The starting design is a nanobody that sits against the nucleoside triphosphatase YtkD from Bacillales, mostly on the target's loops. All structures and binding outcomes here are computed predictions, not laboratory measurements.

Target: MTEKTFQDFYQNQVYFSTDDHPYGSDPRHVWVITRHKGDWLLTKHRSRGMEFPGGKVEAGETAEQAAVREVYEETGGIVRDIHYIGQYRVEGRKETVIKNVYFADVPEVEKKDNYHETRGPRFVQKLPGRIRGHRGYSFIMKDDVLPLSLAEVARRFPEGSAKMRGS

Starting nanobody: EVQLQASGGGLVQPGGSLRLSCAASGITRRIGLMSWYRQAPGKQREVVATIRIDGGINYQDSVEGRFTISRDMAKNTVYLQMNSLKPEDTAVYFCNAVVDPDFEEDYWGQGTQVTVSS

The two are predicted to dock like this:
Amino acid sequence: MTEKTFQDFYQNQVYFSTDDHPYGSDPRHVWVITRHKGDWLLTKHRSRGMEFPGGKVEAGETAEQAAVREVYEETGGIVRDIHYIGQYRVEGRKETVIKNVYFADVPEVEKKDNYHETRGPRFVQKLPGRIRGHRGYSFIMKDDVLPLSLAEVARRFPEGSAKMRGS
Amino acid sequence: EVQLQASGGGLVQPGGSLRLSCAASGITRRIGLMSWYRQAPGKQREVVATIRIDGGINYQDSVEGRFTISRDMAKNTVYLQMNSLKPEDTAVYFCNAVVDPDFEEDYWGQGTQVTVSS
Repeated sequence: MTEKTFQDFYQNQVYFSTDDHPYGSDPRHVWVITRHKGDWLLTKHRSRGMEFPGGKVEAGETAEQAAVREVYEETGGIVRDIHYIGQYRVEGRKETVIKNVYFADVPEVEKKDNYHETRGPRFVQKLPGRIRGHRGYSFIMKDDVLPLSLAEVARRFPEGSAKMRGS
Repeated sequence: EVQLQASGGGLVQPGGSLRLSCAASGITRRIGLMSWYRQAPGKQREVVATIRIDGGINYQDSVEGRFTISRDMAKNTVYLQMNSLKPEDTAVYFCNAVVDPDFEEDYWGQGTQVTVSS
């Protein structure tokens, strides 16, 4: 896989790859492309807006465990199988942060009383075509991590082609 | 280093109004979003309103329609207009600026007390 480079919303340099953990084994954050019965499963963050679920890896858990936990906490989605999609590193002024991207088909979504930092699940049939200019969407959805990750998901985990092709 | 100066709190009767201000200084990088949080005694700090640099705005359900967040880009100042105040709005209000969440780079102003008393 050719490494892709671009800037994130905060103008940090980003290096993205779909290779097996090319930047390290200890990511600080995880991000999960989630699909429920043909819809994308997002969450509405209380301050950032619409985004795929994710968060910080906590002490004592693996990145995969964090990914499963974050999907449940923020959406009520119950992950059975989770798939590594890729990894990226974000170069800040003083340090580098490594982040893992996962994909999960989520067959069951439980309604919860508390979704922590978010307002719970949002089911989206099609993502906006110009998401970068969409005021309802979080900055995490507004760089090339999203389209690069979705391309890899489409390649490895095709859904019924009608939802993707009708665009 | 970014520094935030919050002001505008006070004592007000139910149904009254207050306007909070949060001025940011020491800005060397773009601030992606600014928020007002509040913390009542014995409660966890909670986000009340957020304004993002792309113009996106979010409110906590309990304040939507009563509170309005706005900003002055030239002055790097964020405002919270609080109308129809209720006793449950009593809290210390804090402003917060997120420069980059990936690096946990955010800044907090000092709290300003809002008391809504019958």

Numbering runs sequentially along each chain, not by an antibody scheme. The nanobody's CDR2 lies along target R46, S47 and R48 and reaches R135 and K142. CDR3 meets target Y10, K56 and the stretch from V90 to K99, while CDR1 touches target F9 and R93. Each mutant is made from and compared with the parent, the best design so far.

Problem: What does I53S/D102Q do to the starting design?

Solution: It is predicted to improve binding and becomes the parent. In CDR2, I53 rested on target F9, which serine only grazes. In CDR3, D102 formed a salt bridge with target K99 but lay near the negative D8. Neutral glutamine hydrogen-bonds to both and lies against target V90 and F139. Relief of charge repulsion is a plausible cause, though neither mutation is tested alone.

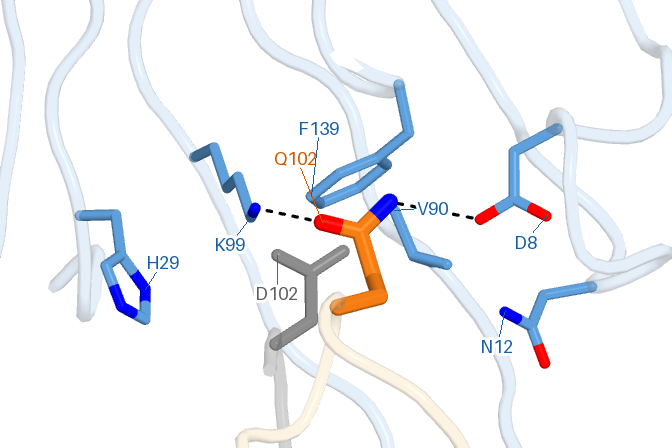
D102Q is shown with the old side chain gray, the new one orange, and target residues, including D8, V90, K99 and F139, blue. Throughout, dashed lines are the polar contacts of just the one model drawn; only those that persist from model to model count as bonds in the text.

Problem: How does L33M, in CDR1, fare?

Solution: Predicted affinity rises, and the mutation is kept. Leucine hardly reached target S47, whereas methionine settles against it, perhaps because its unbranched chain is longer and more flexible. Binder F103 also gains contact with target N12.

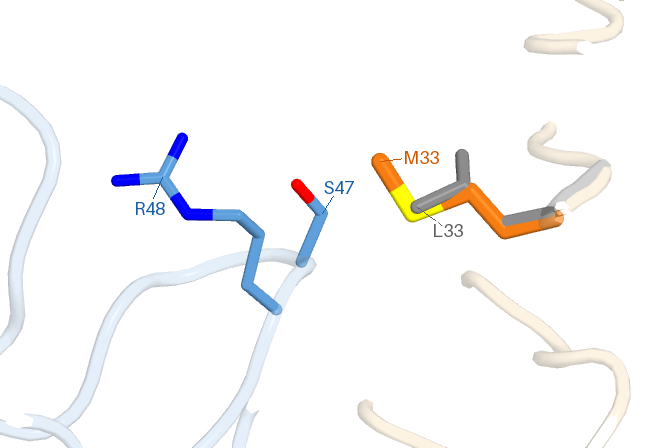
L33M is shown beside target S47 and R48.

Problem: What follows from P101L in CDR3?

Solution: Predicted binding is essentially unchanged, so the parent stays. Leucine keeps proline's contact with target Y10 and trades F139 for R48. Other contacts come and go across the CDRs, and the gains and losses may cancel.

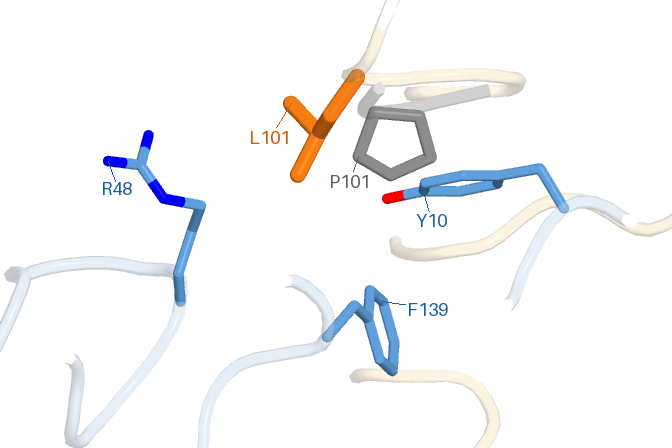
P101L is shown among target Y10, R48 and F139.

Problem: What is the effect of T50H/Q102L?

Solution: The predicted effect is strongly negative, and both mutations are discarded. In CDR2, histidine touches target S47 as threonine did, but framework V47 loses contact with target R46, and framework D61 loses its salt bridge to target R119. L102 lies against target H29, V90, V97 and K99 but cannot make glutamine's hydrogen bonds to D8 and K99. Either mutation, or both, could be responsible.

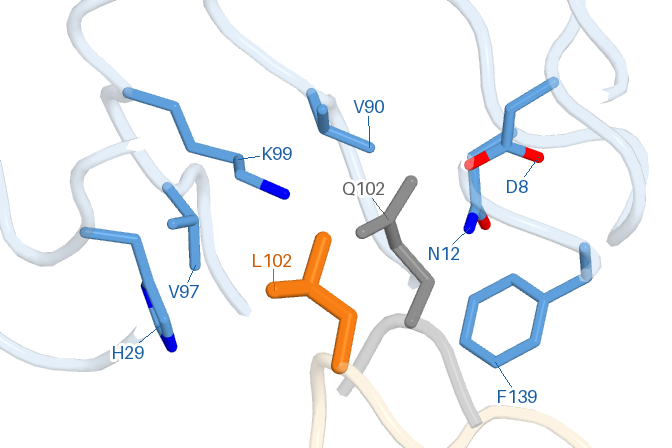
Q102L is shown with target residues including D8, H29, V90, V97 and K99.

Problem: How does N58E, in CDR2, compare with the parent?

Solution: It is predicted to boost binding and joins I53S, D102Q and L33M in the parent. Asparagine only skimmed the target loop from K44 to G49. The longer glutamate forms a salt bridge with K44 and rests against R46 and S47, while binder R52 gains a hydrogen bond to the backbone of target R48. A negative charge seems well suited to this basic loop.

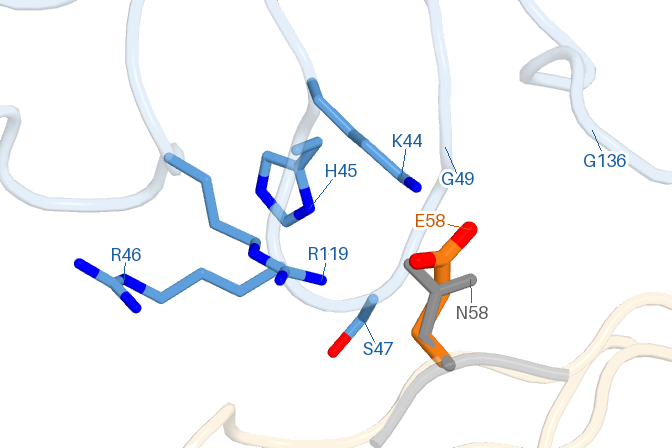
N58E is shown with target residues including K44, R46 and S47.

Problem: What happens with Y59F in CDR2?

Solution: Predicted affinity holds about level, and the parent is retained. The backbone hydrogen bond between Y59 and target R119 fades to a glancing contact with phenylalanine. Neither that bond nor the tyrosine hydroxyl appears essential.

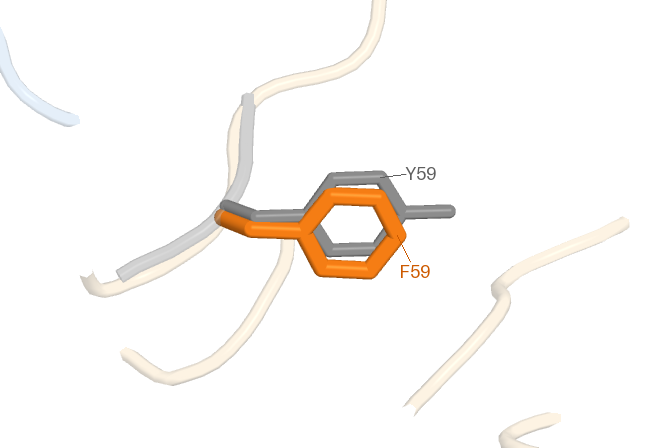
Y59F is shown with no target residue near enough to be drawn.

Problem: What does R52S, in CDR2, do?

Solution: It is predicted to impair binding severely and is dropped. Arginine hydrogen-bonded to the backbone of target S47, R48 and R135 and lay against R48, whereas serine makes no lasting contact. Target S47 also loses its contact with binder M33 and a hydrogen bond from binder T50. The long arginine probably anchors CDR2 by spanning two target loops.

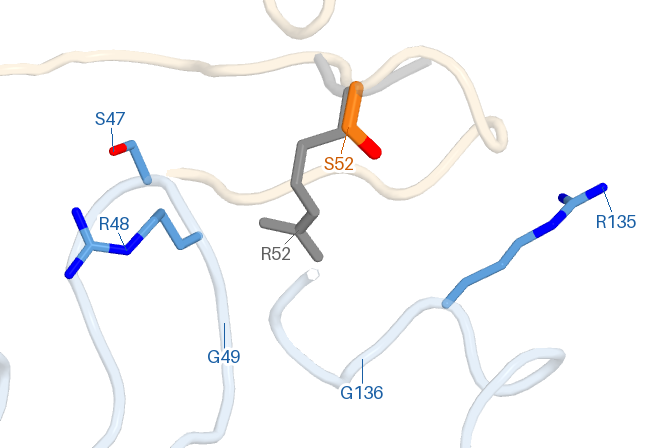
R52S is shown with target S47, R48, G49, R135 and G136.

Problem: How does E58K change the prediction?

Solution: Predicted affinity falls steeply, so glutamate stays. The salt bridge to target K44 disappears, and lysine only brushes target R46, S47, G49 and G136. Binder R52 also loses its bond to target S47, bonding instead to the Y137 backbone and nearing the positive K142. The order of glutamate over asparagine over lysine suggests that charge matters here.

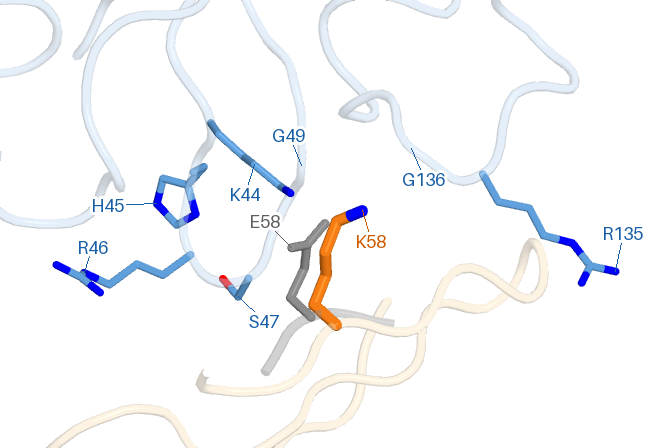
E58K is shown with target residues including K44, R46, S47 and G136.

Problem: What comes of E104G in CDR3?

Solution: The predicted effect is roughly neutral, and the parent stands. Glycine gives up the salt bridge to target K56 and puts nothing in its place. That charge pair may be worth little, as is common when water competes for both partners.

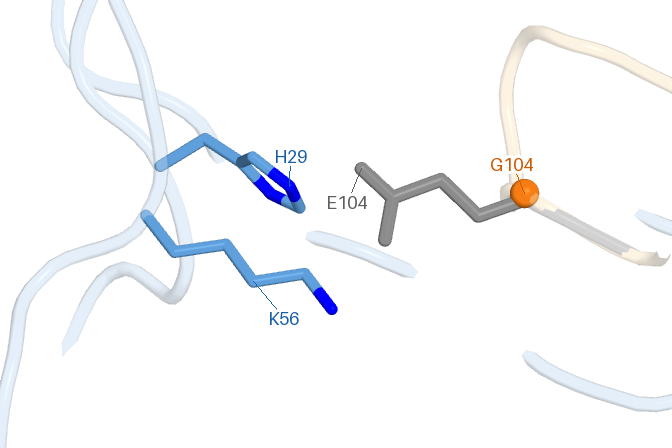
E104G is shown near target H29 and K56.

Problem: How does the design respond to T50Y?

Solution: The mutation is predicted to diminish binding greatly and is not kept. Tyrosine leans on target R46 and S47 but lacks threonine's hydrogen bond to S47. Binder V47 loses contact with target R46, and binder E58 with target S47, suggesting that the ring crowds out its neighbors.

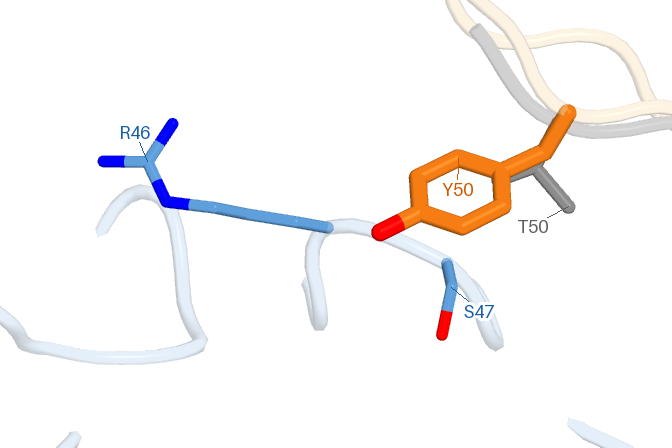
T50Y is shown beside target R46 and S47.

Problem: What is the outcome of R52N?

Solution: Predicted affinity falls, and arginine stays. Asparagine keeps the hydrogen bond to the backbone of target S47 but loses those to R48 and R135. This partial hold may explain why it costs less than serine.

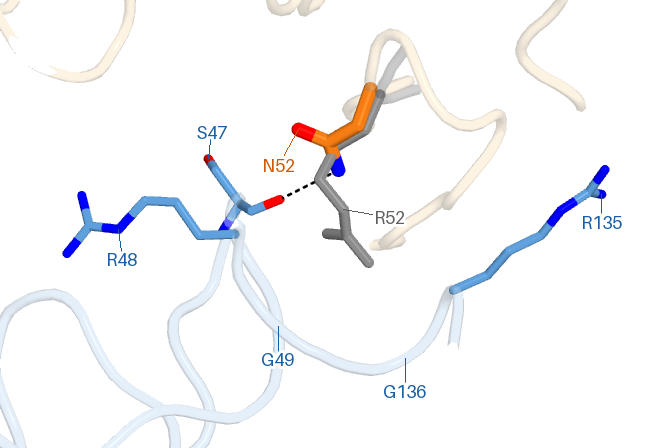
R52N is shown with target residues including S47, R48 and R135.

Problem: And what of R52G?

Solution: The predicted effect is strongly negative, leaving the parent in place. With no side chain, glycine keeps none of arginine's contacts. Binder T50 loses its hydrogen bond to target S47, and binder E58 pulls away from target R46 and S47. A new hydrogen bond from binder E104 to target H29 evidently does not compensate.

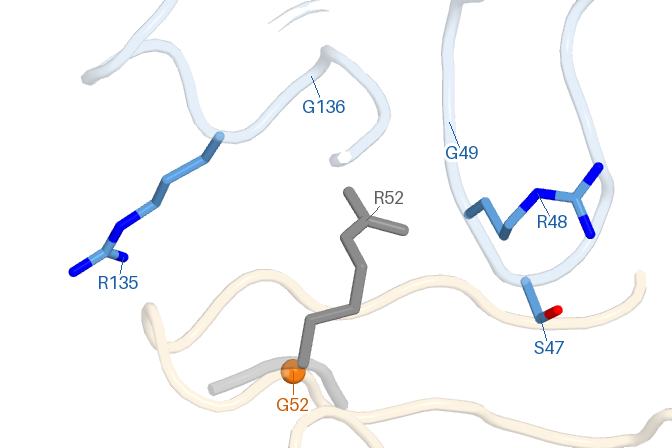
R52G is shown near target S47, R48, G49, R135 and G136.

Problem: What does the CDR2 pair G56F/Y59T do?

Solution: It is predicted to impair binding greatly and is set aside. G56 lightly touched target R135, whereas phenylalanine lies against target G49. T59 preserves the backbone hydrogen bond to target R119, which gains a salt bridge from binder E58. Binder R52, however, loses its bond to target S47 and its packing against R48, shifting toward Y137 and K142. The new ring may displace CDR2, though this mutant cannot separate the two mutations.

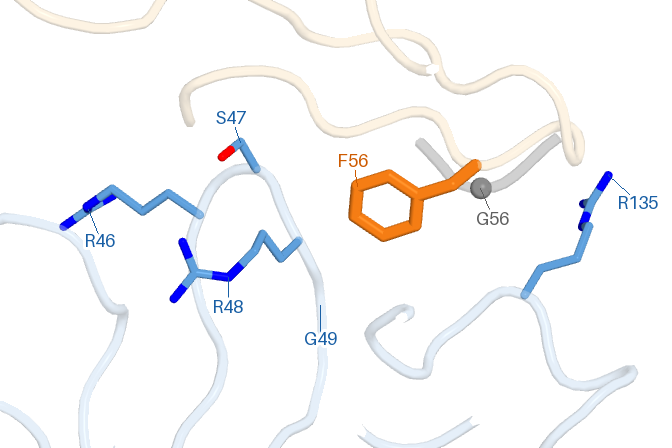
G56F is shown with target R46, S47, R48, G49 and R135.

Problem: How does G56H fare on its own?

Solution: Predicted affinity falls sharply, so glycine is retained. Histidine turns a faint contact with target R135 into close packing and a hydrogen bond to its backbone. Yet binder T50 and R52 lose their hydrogen bonds to target S47, and R52 again approaches the like-charged K142. A large side chain at 56 seems enough to upset this network, even while adding contacts of its own.

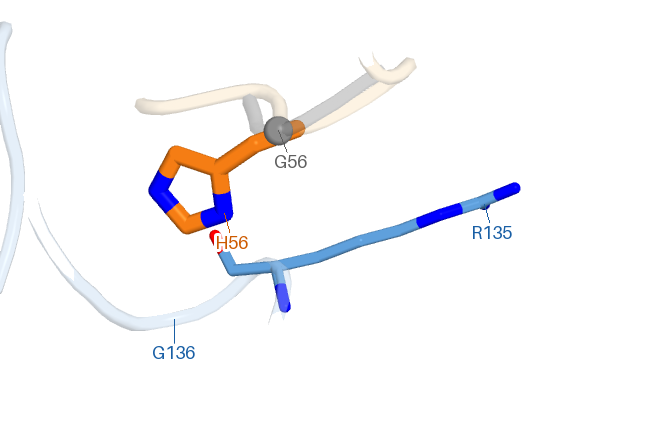
G56H is shown beside target R135 and G136.

Problem: What results from T50L?

Solution: It is predicted to diminish binding severely and is discarded. Leucine touches target S47 but cannot hydrogen-bond to it. Binder V47 and E58 lose contact with target R46, and binder R52 loses its bond to the target R48 backbone. Every mutant with a larger residue at 50 separates V47 from R46, which points to limited room.

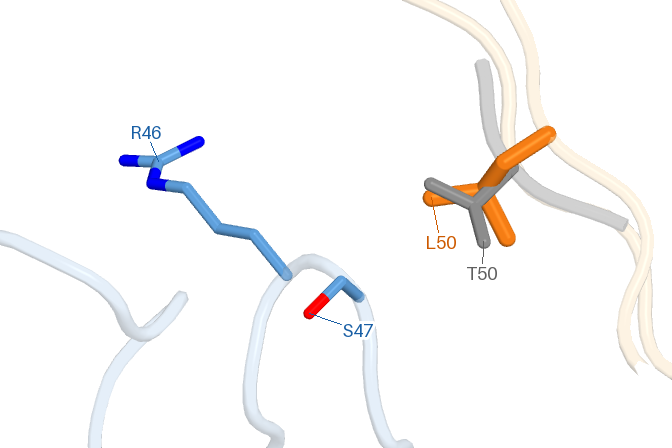
T50L is shown next to target R46 and S47.

The best design overall is L33M/I53S/N58E/D102Q, which is predicted to bind far better than the start and has a confidently modelled interface.

Final nanobody: EVQLQASGGGLVQPGGSLRLSCAASGITRRIGMMSWYRQAPGKQREVVATIRSDGGIEYQDSVEGRFTISRDMAKNTVYLQMNSLKPEDTAVYFCNAVVDPQFEEDYWGQGTQVTVSS

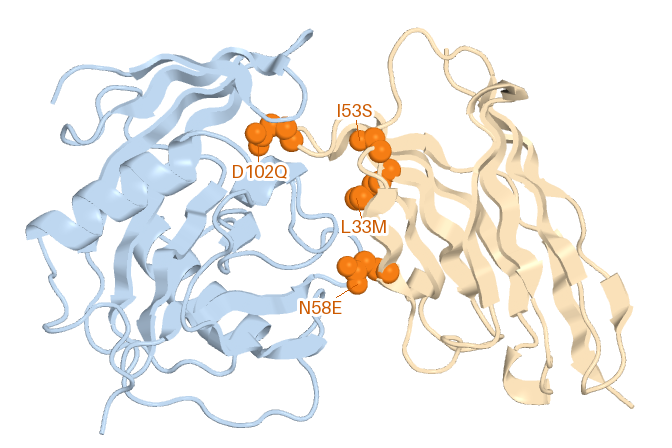
The whole final complex is shown with the target pale blue, the binder pale orange and the side chains that differ from the start as orange spheres.

The predictions favor a binder whose CDR2 fits closely against the target's basic K44 to G49 loop. That means arginine at binder position 52 to link the backbone of this loop with that of target R135, a small hydrogen-bonding threonine at 50, glycine at 56, and negatively charged glutamate at 58 to pair with target K44. A flexible methionine at 33 adds contact with target S47.

In CDR3, the favored design has neutral, polar glutamine at 102 between target D8 and K99, though its benefit is seen only together with serine at 53. Binder F103 lies against target V90 and V97 but is untested. Positions 59, 101 and 104 tolerate phenylalanine, leucine and glycine, respectively, without gain. The predictions argue against shortening residue 52, placing a positive charge at 58, or adding bulk at 50 or 56, where new contacts come at the expense of the surrounding network.